Engineer: The target is a mannosyl-glycoprotein endo-beta-N-acetylglucosamidase-like domain-containing protein from Paenibacillaceae.

Target sequence: MGRTSPKSNVGKVVGPTLPKGAVSGANLNKTLSGALKGQGNAFVSAGQKYGIDPALLAAIAIHETGNGSSSAAKNKNNVGGMMGKNGLMTFSSLQDGIDKMASNLKRNYIDKGLTTIEQIQKKYAPVGASNDPNNLNSNWINGVSKYYKMLS

Starting minibinder: DALEKIMKLLKKAAKSKMKNFRMAAKYALKILEEVKKGGGKKKLSPKEIQNIKDYIEVMAKKPGGQQIAKLAKKYLKEVIKKYGQ

In silico complex, binder last:
Amino acid sequence: MGRTSPKSNVGKVVGPTLPKGAVSGANLNKTLSGALKGQGNAFVSAGQKYGIDPALLAAIAIHETGNGSSSAAKNKNNVGGMMGKNGLMTFSSLQDGIDKMASNLKRNYIDKGLTTIEQIQKKYAPVGASNDPNNLNSNWINGVSKYYKMLS
Amino acid sequence: DALEKIMKLLKKAAKSKMKNFRMAAKYALKILEEVKKGGGKKKLSPKEIQNIKDYIEVMAKKPGGQQIAKLAKKYLKEVIKKYGQ
């Protein structure tokens, strides 16, 4: 039986020592595409505002949107799959959508002590969190961790 | 029937503790319930189809949601074929 669990300290994502902004924005842009193209500084700005690693914010947005290819990213500025009372939320700009995703991550996970990708995934489990026989949880961890590694 | 099958999946997903996953399932289900109430006479508009696709994609991207979303996409193809405008 092969061990498939990612390391628990991947994606530690809080603290005042996050990467420098301007250089990180340009580096993020090397990977961002679709609706996310050129938005590296928006992720840096949101990361600084909420104390979150900009590479993590970008990695989640890339995973959630197929690197900017999703209809929600293109037409609603929604990079986190965020639902409201009328369906998928629409934001006034990509910066606003990125900021709201960062705010939700901070409030719902980081402020509650969930500071690694693995910890955040466990709270995200949709139904019957105790079972994942098809490795569906590892798909999200692997996807977000892959992009985080590419971006940091 | 593909409509009944996708609605059964979405009803199960709508019980999720995860807000965005649960709400995506509920909104997709709400659209499909109107088709069922219409006895098959109510067709899915292109906008409604795109909304359902977007909601299933939200579900697919959340931890643990890939299998349910894959099945929902399979049944949605048949639902669009029968009930799409």

Analyst: Every structure and outcome here is computed, and none is measured.

Engineer: What does p.Lys19Phe do in the binder's second helix?

Analyst: Predicted binding is about the same, so the parent sequence stays. Lys19 only grazes target Met83. Phenylalanine packs against it, but binder Met23 loses contact with target Gly84.

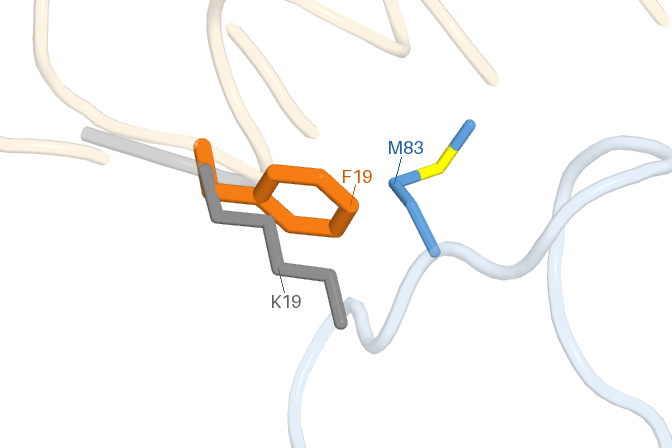
The p.Lys19Phe mutation beside target Met83, with the old side chain gray, the new one orange and the target blue. In every panel, a dashed line is a polar contact in that particular model; only those that persist from model to model count as bonds in the text.

Engineer: And p.Ala24Val, in the same helix?

Analyst: The modelled interaction gets much weaker. Ala24 rests against target Met83, and the variant cannot be placed reliably. Branched valine may be too bulky there.

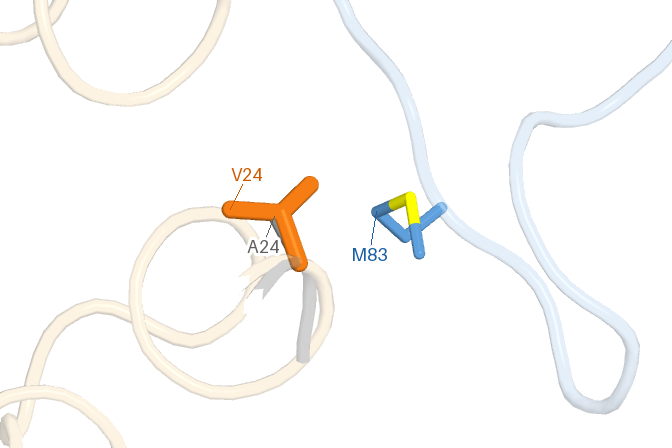
The p.Ala24Val mutation beside target Met83.

Engineer: What about two loop mutations, p.Ser16Gly/p.Lys62Leu?

Analyst: A large predicted loss, with no dependable binding arrangement. Ser16 hardly reaches the target, whereas Lys62 forms a salt bridge with target Glu64 and a hydrogen bond to the target's Gly80 backbone. Leucine's side chain can make neither, a plausible cause, though the mutations are not separated.

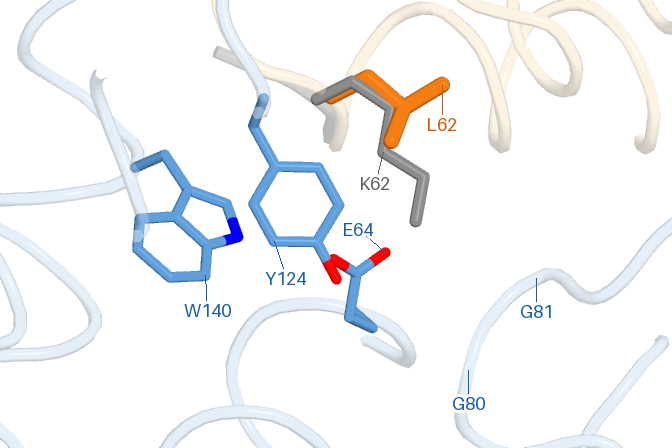
The p.Lys62Leu mutation near target Glu64 and Gly80.

Engineer: How does p.Met23Glu/p.Tyr55Arg fare, across the second and third helices?

Analyst: It is predicted to bind far worse, and its placement is uncertain. Both original residues lie against target Met83, with Met23 also touching target Gly84, and Tyr55 target Gly87 and Leu88. Charges probably suit this largely nonpolar patch poorly.

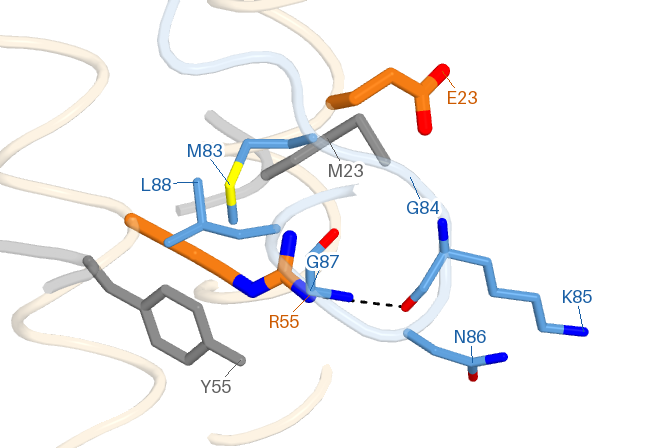
The p.Met23Glu/p.Tyr55Arg mutations along target Met83 to Leu88.

Engineer: And p.Lys17Arg, in a loop?

Analyst: Essentially no predicted change, and it is not kept. Neither positively charged side chain makes lasting contact with the target.

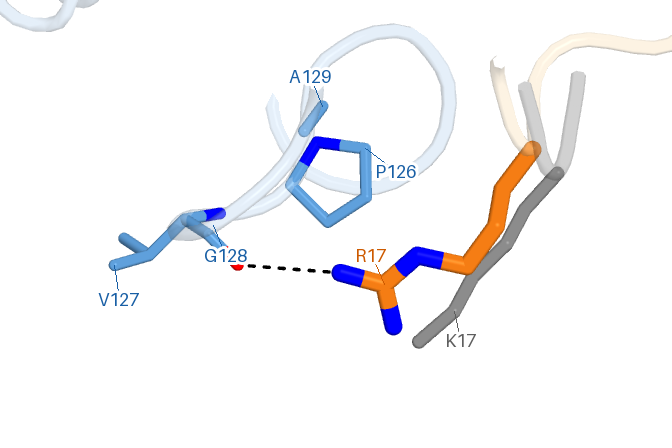
The p.Lys17Arg mutation with target Pro126 to Ala129.

Engineer: What happens with p.Ala24Glu?

Analyst: This variant is far inferior by the score. No reliable complex emerges, perhaps because a longer, charged side chain cannot fit where alanine meets target Met83.

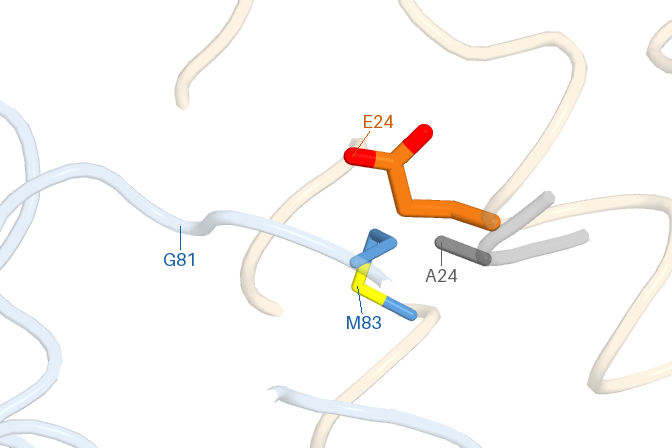
The p.Ala24Glu mutation near target Gly81 and Met83.

Engineer: And p.Ala24Leu/p.Gly64Thr?

Analyst: The predicted loss is large, and the binder's position is unresolved. Leucine may crowd target Met83, while threonine may restrict the binder loop where Gly64 skims target Pro126.

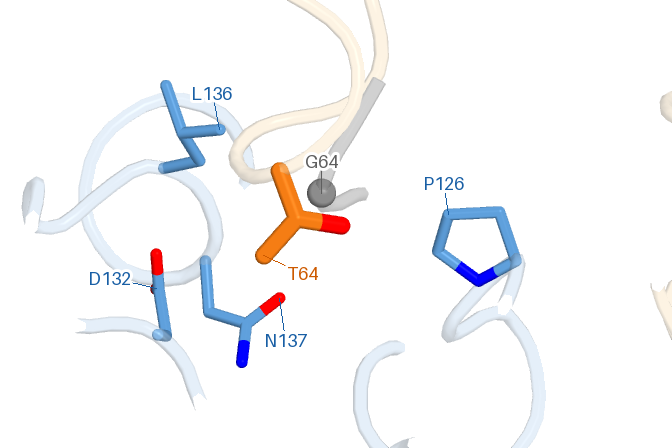
The p.Gly64Thr mutation, laid onto the parent's pose, near target Pro126 and Leu136.

Engineer: What about p.Ala24Leu alone?

Analyst: It is predicted to bind worse, again without a trustworthy placement. The drop is smaller than the pair's, suggesting that Thr64 adds harm there. Valine, glutamate and leucine all lose to alanine, so space against target Met83 seems tight.

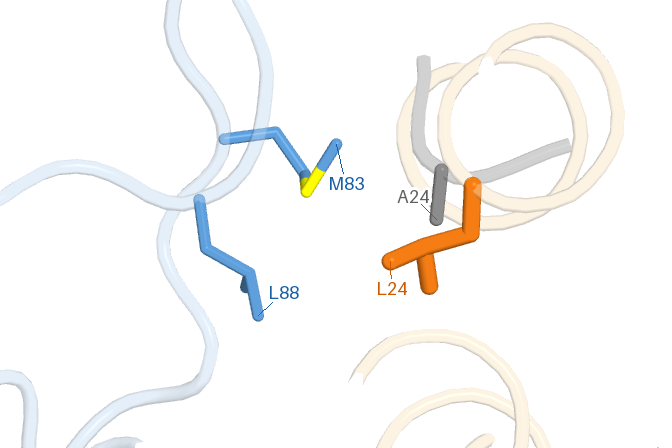
The p.Ala24Leu mutation beside target Met83 and Leu88.

Engineer: Further along that helix, what does p.Tyr27Glu do?

Analyst: It comes out about level by the score and is not adopted. Glutamate still packs against target Met83 and Gly87, but gives up tyrosine's packing on target Lys85 and its hydrogen bonds to the Gly84 and Lys85 backbone. Those contacts appear dispensable.

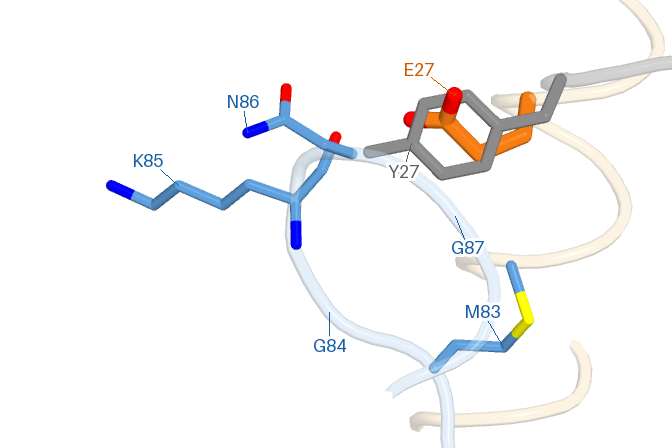
The p.Tyr27Glu mutation along target Met83 to Gly87.

Engineer: And p.Lys61Tyr, in the third helix?

Analyst: The modelled interaction gets much stronger, and this becomes the parent sequence. Lys61 touches target Glu64 and makes backbone hydrogen bonds to target His63 and Trp140. Tyrosine drops the Trp140 bond but extends the packing to target Thr65 and Gly66. Binder Glu57 now engages target Ser70 and Ser71, and binder Val58 reaches target Gly81. The broad ring may seat the whole helix better.

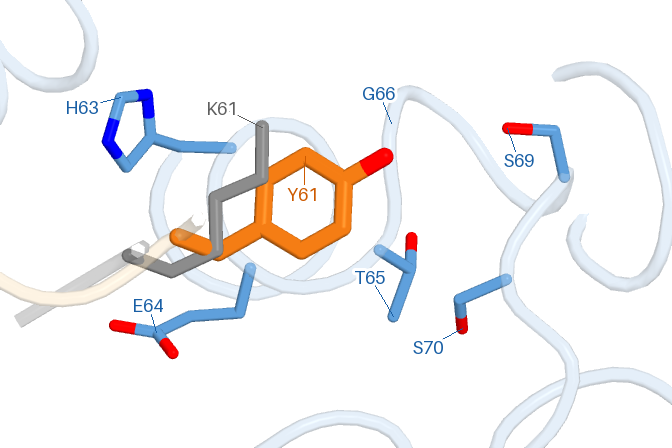
The p.Lys61Tyr mutation beside target His63 to Gly66.

Engineer: From that parent, what does p.Tyr61Leu/p.Lys62Val give?

Analyst: A large predicted loss, with no convincing complex. The pair removes both the ring lying across target Glu64 to Gly66 and the charge paired with Glu64. Either could be responsible.

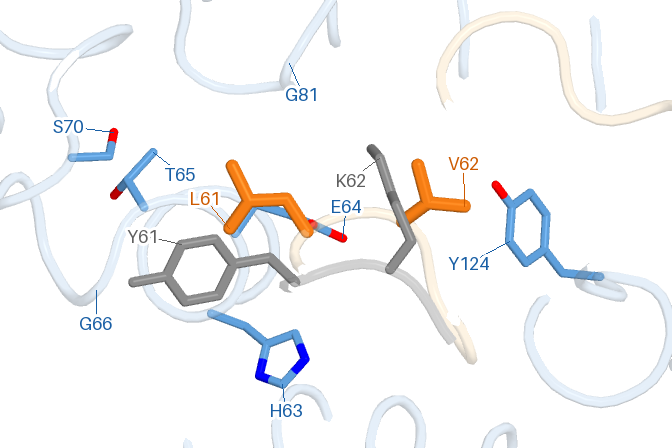
The p.Tyr61Leu/p.Lys62Val mutations near target Glu64, Thr65 and Gly66.

Engineer: How about p.Glu57Met/p.Lys62Arg?

Analyst: Predicted binding is far worse, and the docking is uncertain. Methionine lacks the carboxylate that suits Glu57 to hydrogen bonding with the target's Ser71 backbone. Arginine keeps lysine's charge but may fit poorly between target Glu64 and Gly80. Their separate effects are unknown.

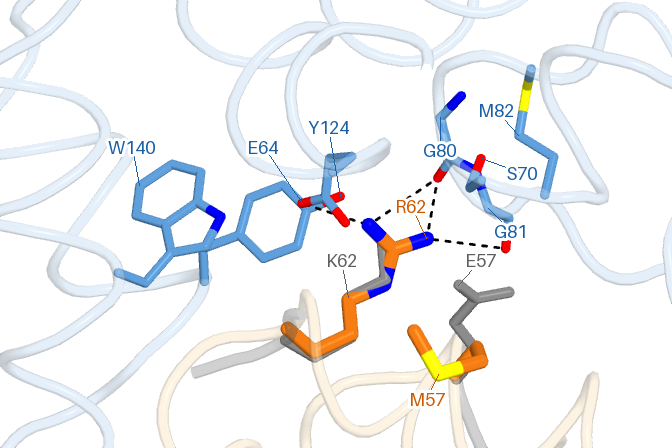
The p.Glu57Met/p.Lys62Arg mutations near target Glu64, Ser70 and Gly80.

Engineer: And p.Lys17Ile/p.Met23Val?

Analyst: The modelled interaction gets much weaker, leaving no reliable pose. Lys17 has no persistent contact, so suspicion falls on valine being too short to replace Met23 against target Met83 and Gly84, though this variant cannot establish that.

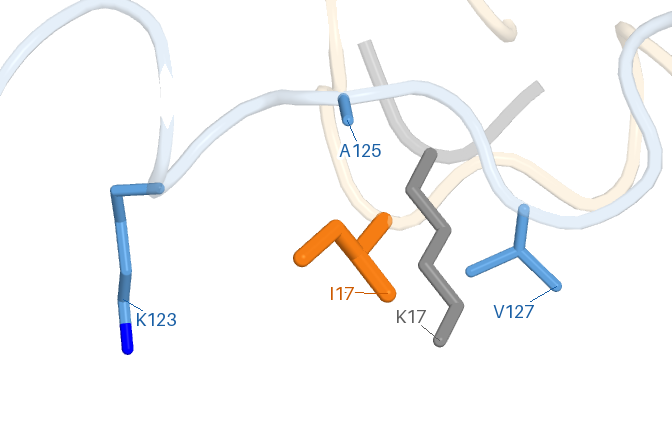
The p.Lys17Ile mutation with target Lys123, Ala125 and Val127.

Engineer: What comes of p.Asn20Asp/p.Tyr27Leu, both in the second helix?

Analyst: A predicted gain, and both mutations join Tyr61 in the parent sequence. Asp20 keeps asparagine's packing along target Gly81 to Met83 and its hydrogen bond to the Met83 backbone, but loses the bond to Gly81. Leu27 lies against target Lys85 and Gly87, without tyrosine's hydrogen bonds or Met83 contact.

Elsewhere, binder Lys19 gains a hydrogen bond to the target's Met83 backbone, binder Val58 packs against that methionine, and binder Lys62 bonds to target Tyr124, while binder Met23 leaves target Gly84. The benefit may come from this wider settling, and neither mutation can take sole credit.

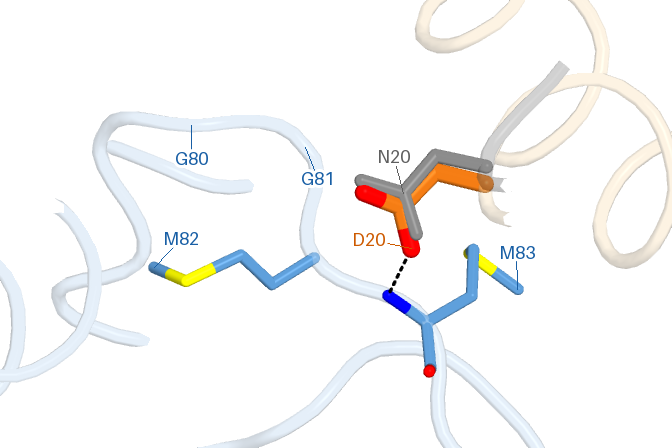
The p.Asn20Asp mutation along target Gly80 to Met83.

Engineer: What does the charge reversal p.Glu57Lys do?

Analyst: It is far inferior by the score. Glutamate touches target Ser70 and bonds to the Ser71 backbone, whereas lysine finds no steady partner. Binder Tyr61 also loses target Gly66, and binder Lys62 and Pro63 lose target Tyr124. A hydrogen bond acceptor here may help anchor the helix.

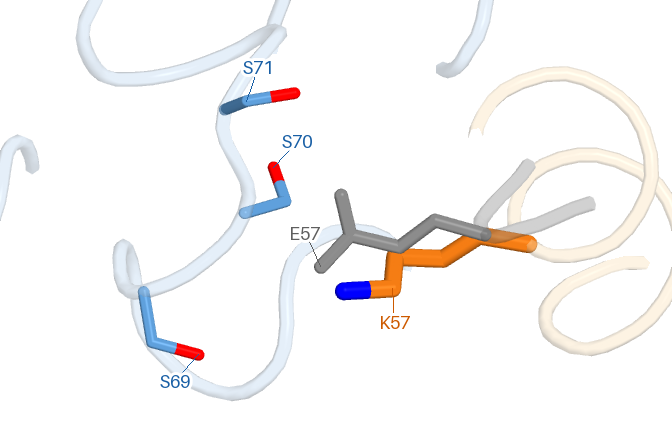
The p.Glu57Lys mutation near target Ser69, Ser70 and Ser71.

Engineer: And p.Leu27Thr/p.Asp54Arg?

Analyst: That pair is predicted to bind much worse. The smaller threonine only brushes target Lys85 and Gly87, and arginine, in the third helix, loses Asp54's hydrogen bond to target Ser71. Contacts with target Gly81 and Tyr124 also drop away elsewhere. Both mutations may contribute.

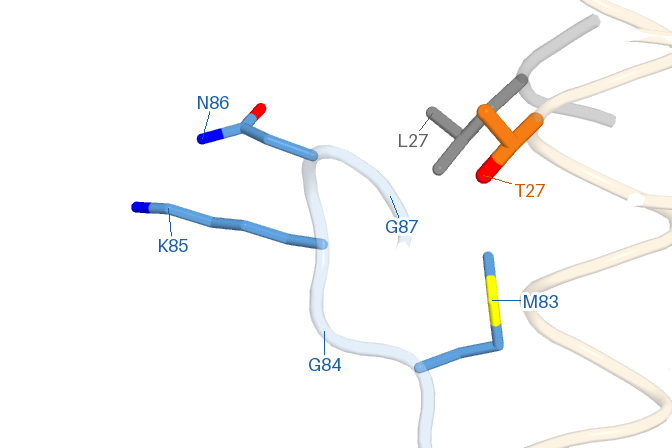
The p.Leu27Thr mutation along target Met83 to Gly87.

Engineer: How does p.Asp20Val compare?

Analyst: The predicted loss is large. Valine scarcely meets target Met83, giving up aspartate's packing and hydrogen bond. Binder Lys19 and Ala24 lose their hold on that methionine, and binder Met18 leaves target Tyr124. A new contact between binder Leu27 and target Asn86 evidently does not compensate.

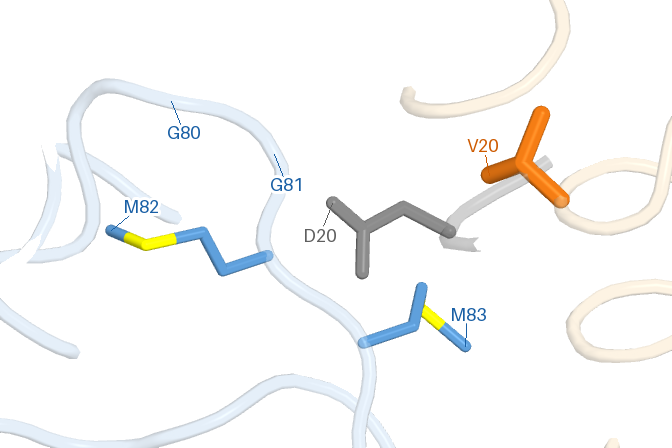
The p.Asp20Val mutation along target Gly80 to Met83.

Engineer: And p.Asp20Phe?

Analyst: The modelled interaction again gets much weaker. Phenylalanine packs against target Met82 and Met83, and other binder residues gain target Gly84 and Asn86. Yet position 20 loses target Gly81, and neither it nor binder Lys19 bonds to the Met83 backbone. Together with valine, this suggests that the site favors a small polar residue.

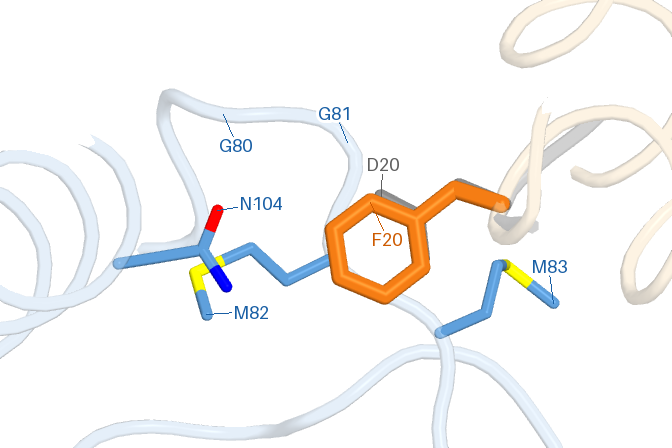
The p.Asp20Phe mutation near target Gly81, Met82, Met83 and Asn104.

Engineer: Which design is best overall?

Analyst: The one carrying p.Asn20Asp/p.Tyr27Leu/p.Lys61Tyr. It is predicted to bind far better than the start, with a confidently modelled interface.

Its sequence: DALEKIMKLLKKAAKSKMKDFRMAAKLALKILEEVKKGGGKKKLSPKEIQNIKDYIEVMAYKPGGQQIAKLAKKYLKEVIKKYGQ

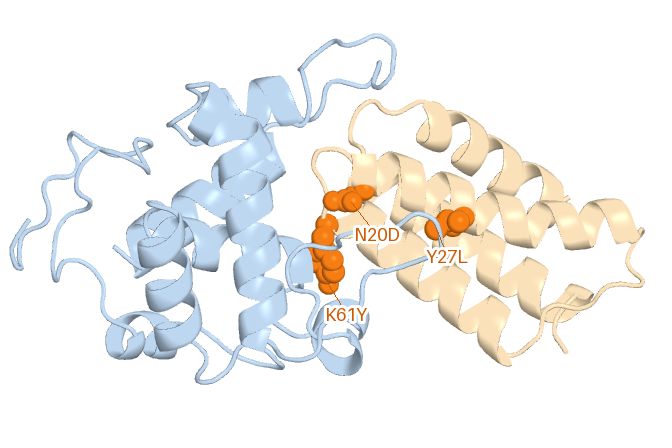
The final complex, with the target pale blue, the binder pale orange and the side chains of p.Asn20Asp/p.Tyr27Leu/p.Lys61Tyr as orange spheres.

Engineer: So what does this target want from a binder?

Analyst: The predictions favor surrounding target Met83 with the binder's largely nonpolar Met23, Tyr55, Val58 and small Ala24, while a short polar residue at binder position 20 bonds to that loop's backbone. Binder position 27 seems more tolerant, with leucine in the best design.

They also favor an aromatic Tyr61 over target Glu64 to Gly66, the clearest single gain, and a positive Lys62 reaching target Glu64 and Gly80. The binder's acidic Asp54 and Glu57 bond to target Ser71, and its Met18 and Pro63 pack against target Tyr124.

The predictions argue against enlarging binder Ala24, making position 20 hydrophobic or reversing the charge at 57. Replacing binder Met23, Asp54, Tyr55 or Lys62 also looks risky, though that evidence comes only from paired mutations.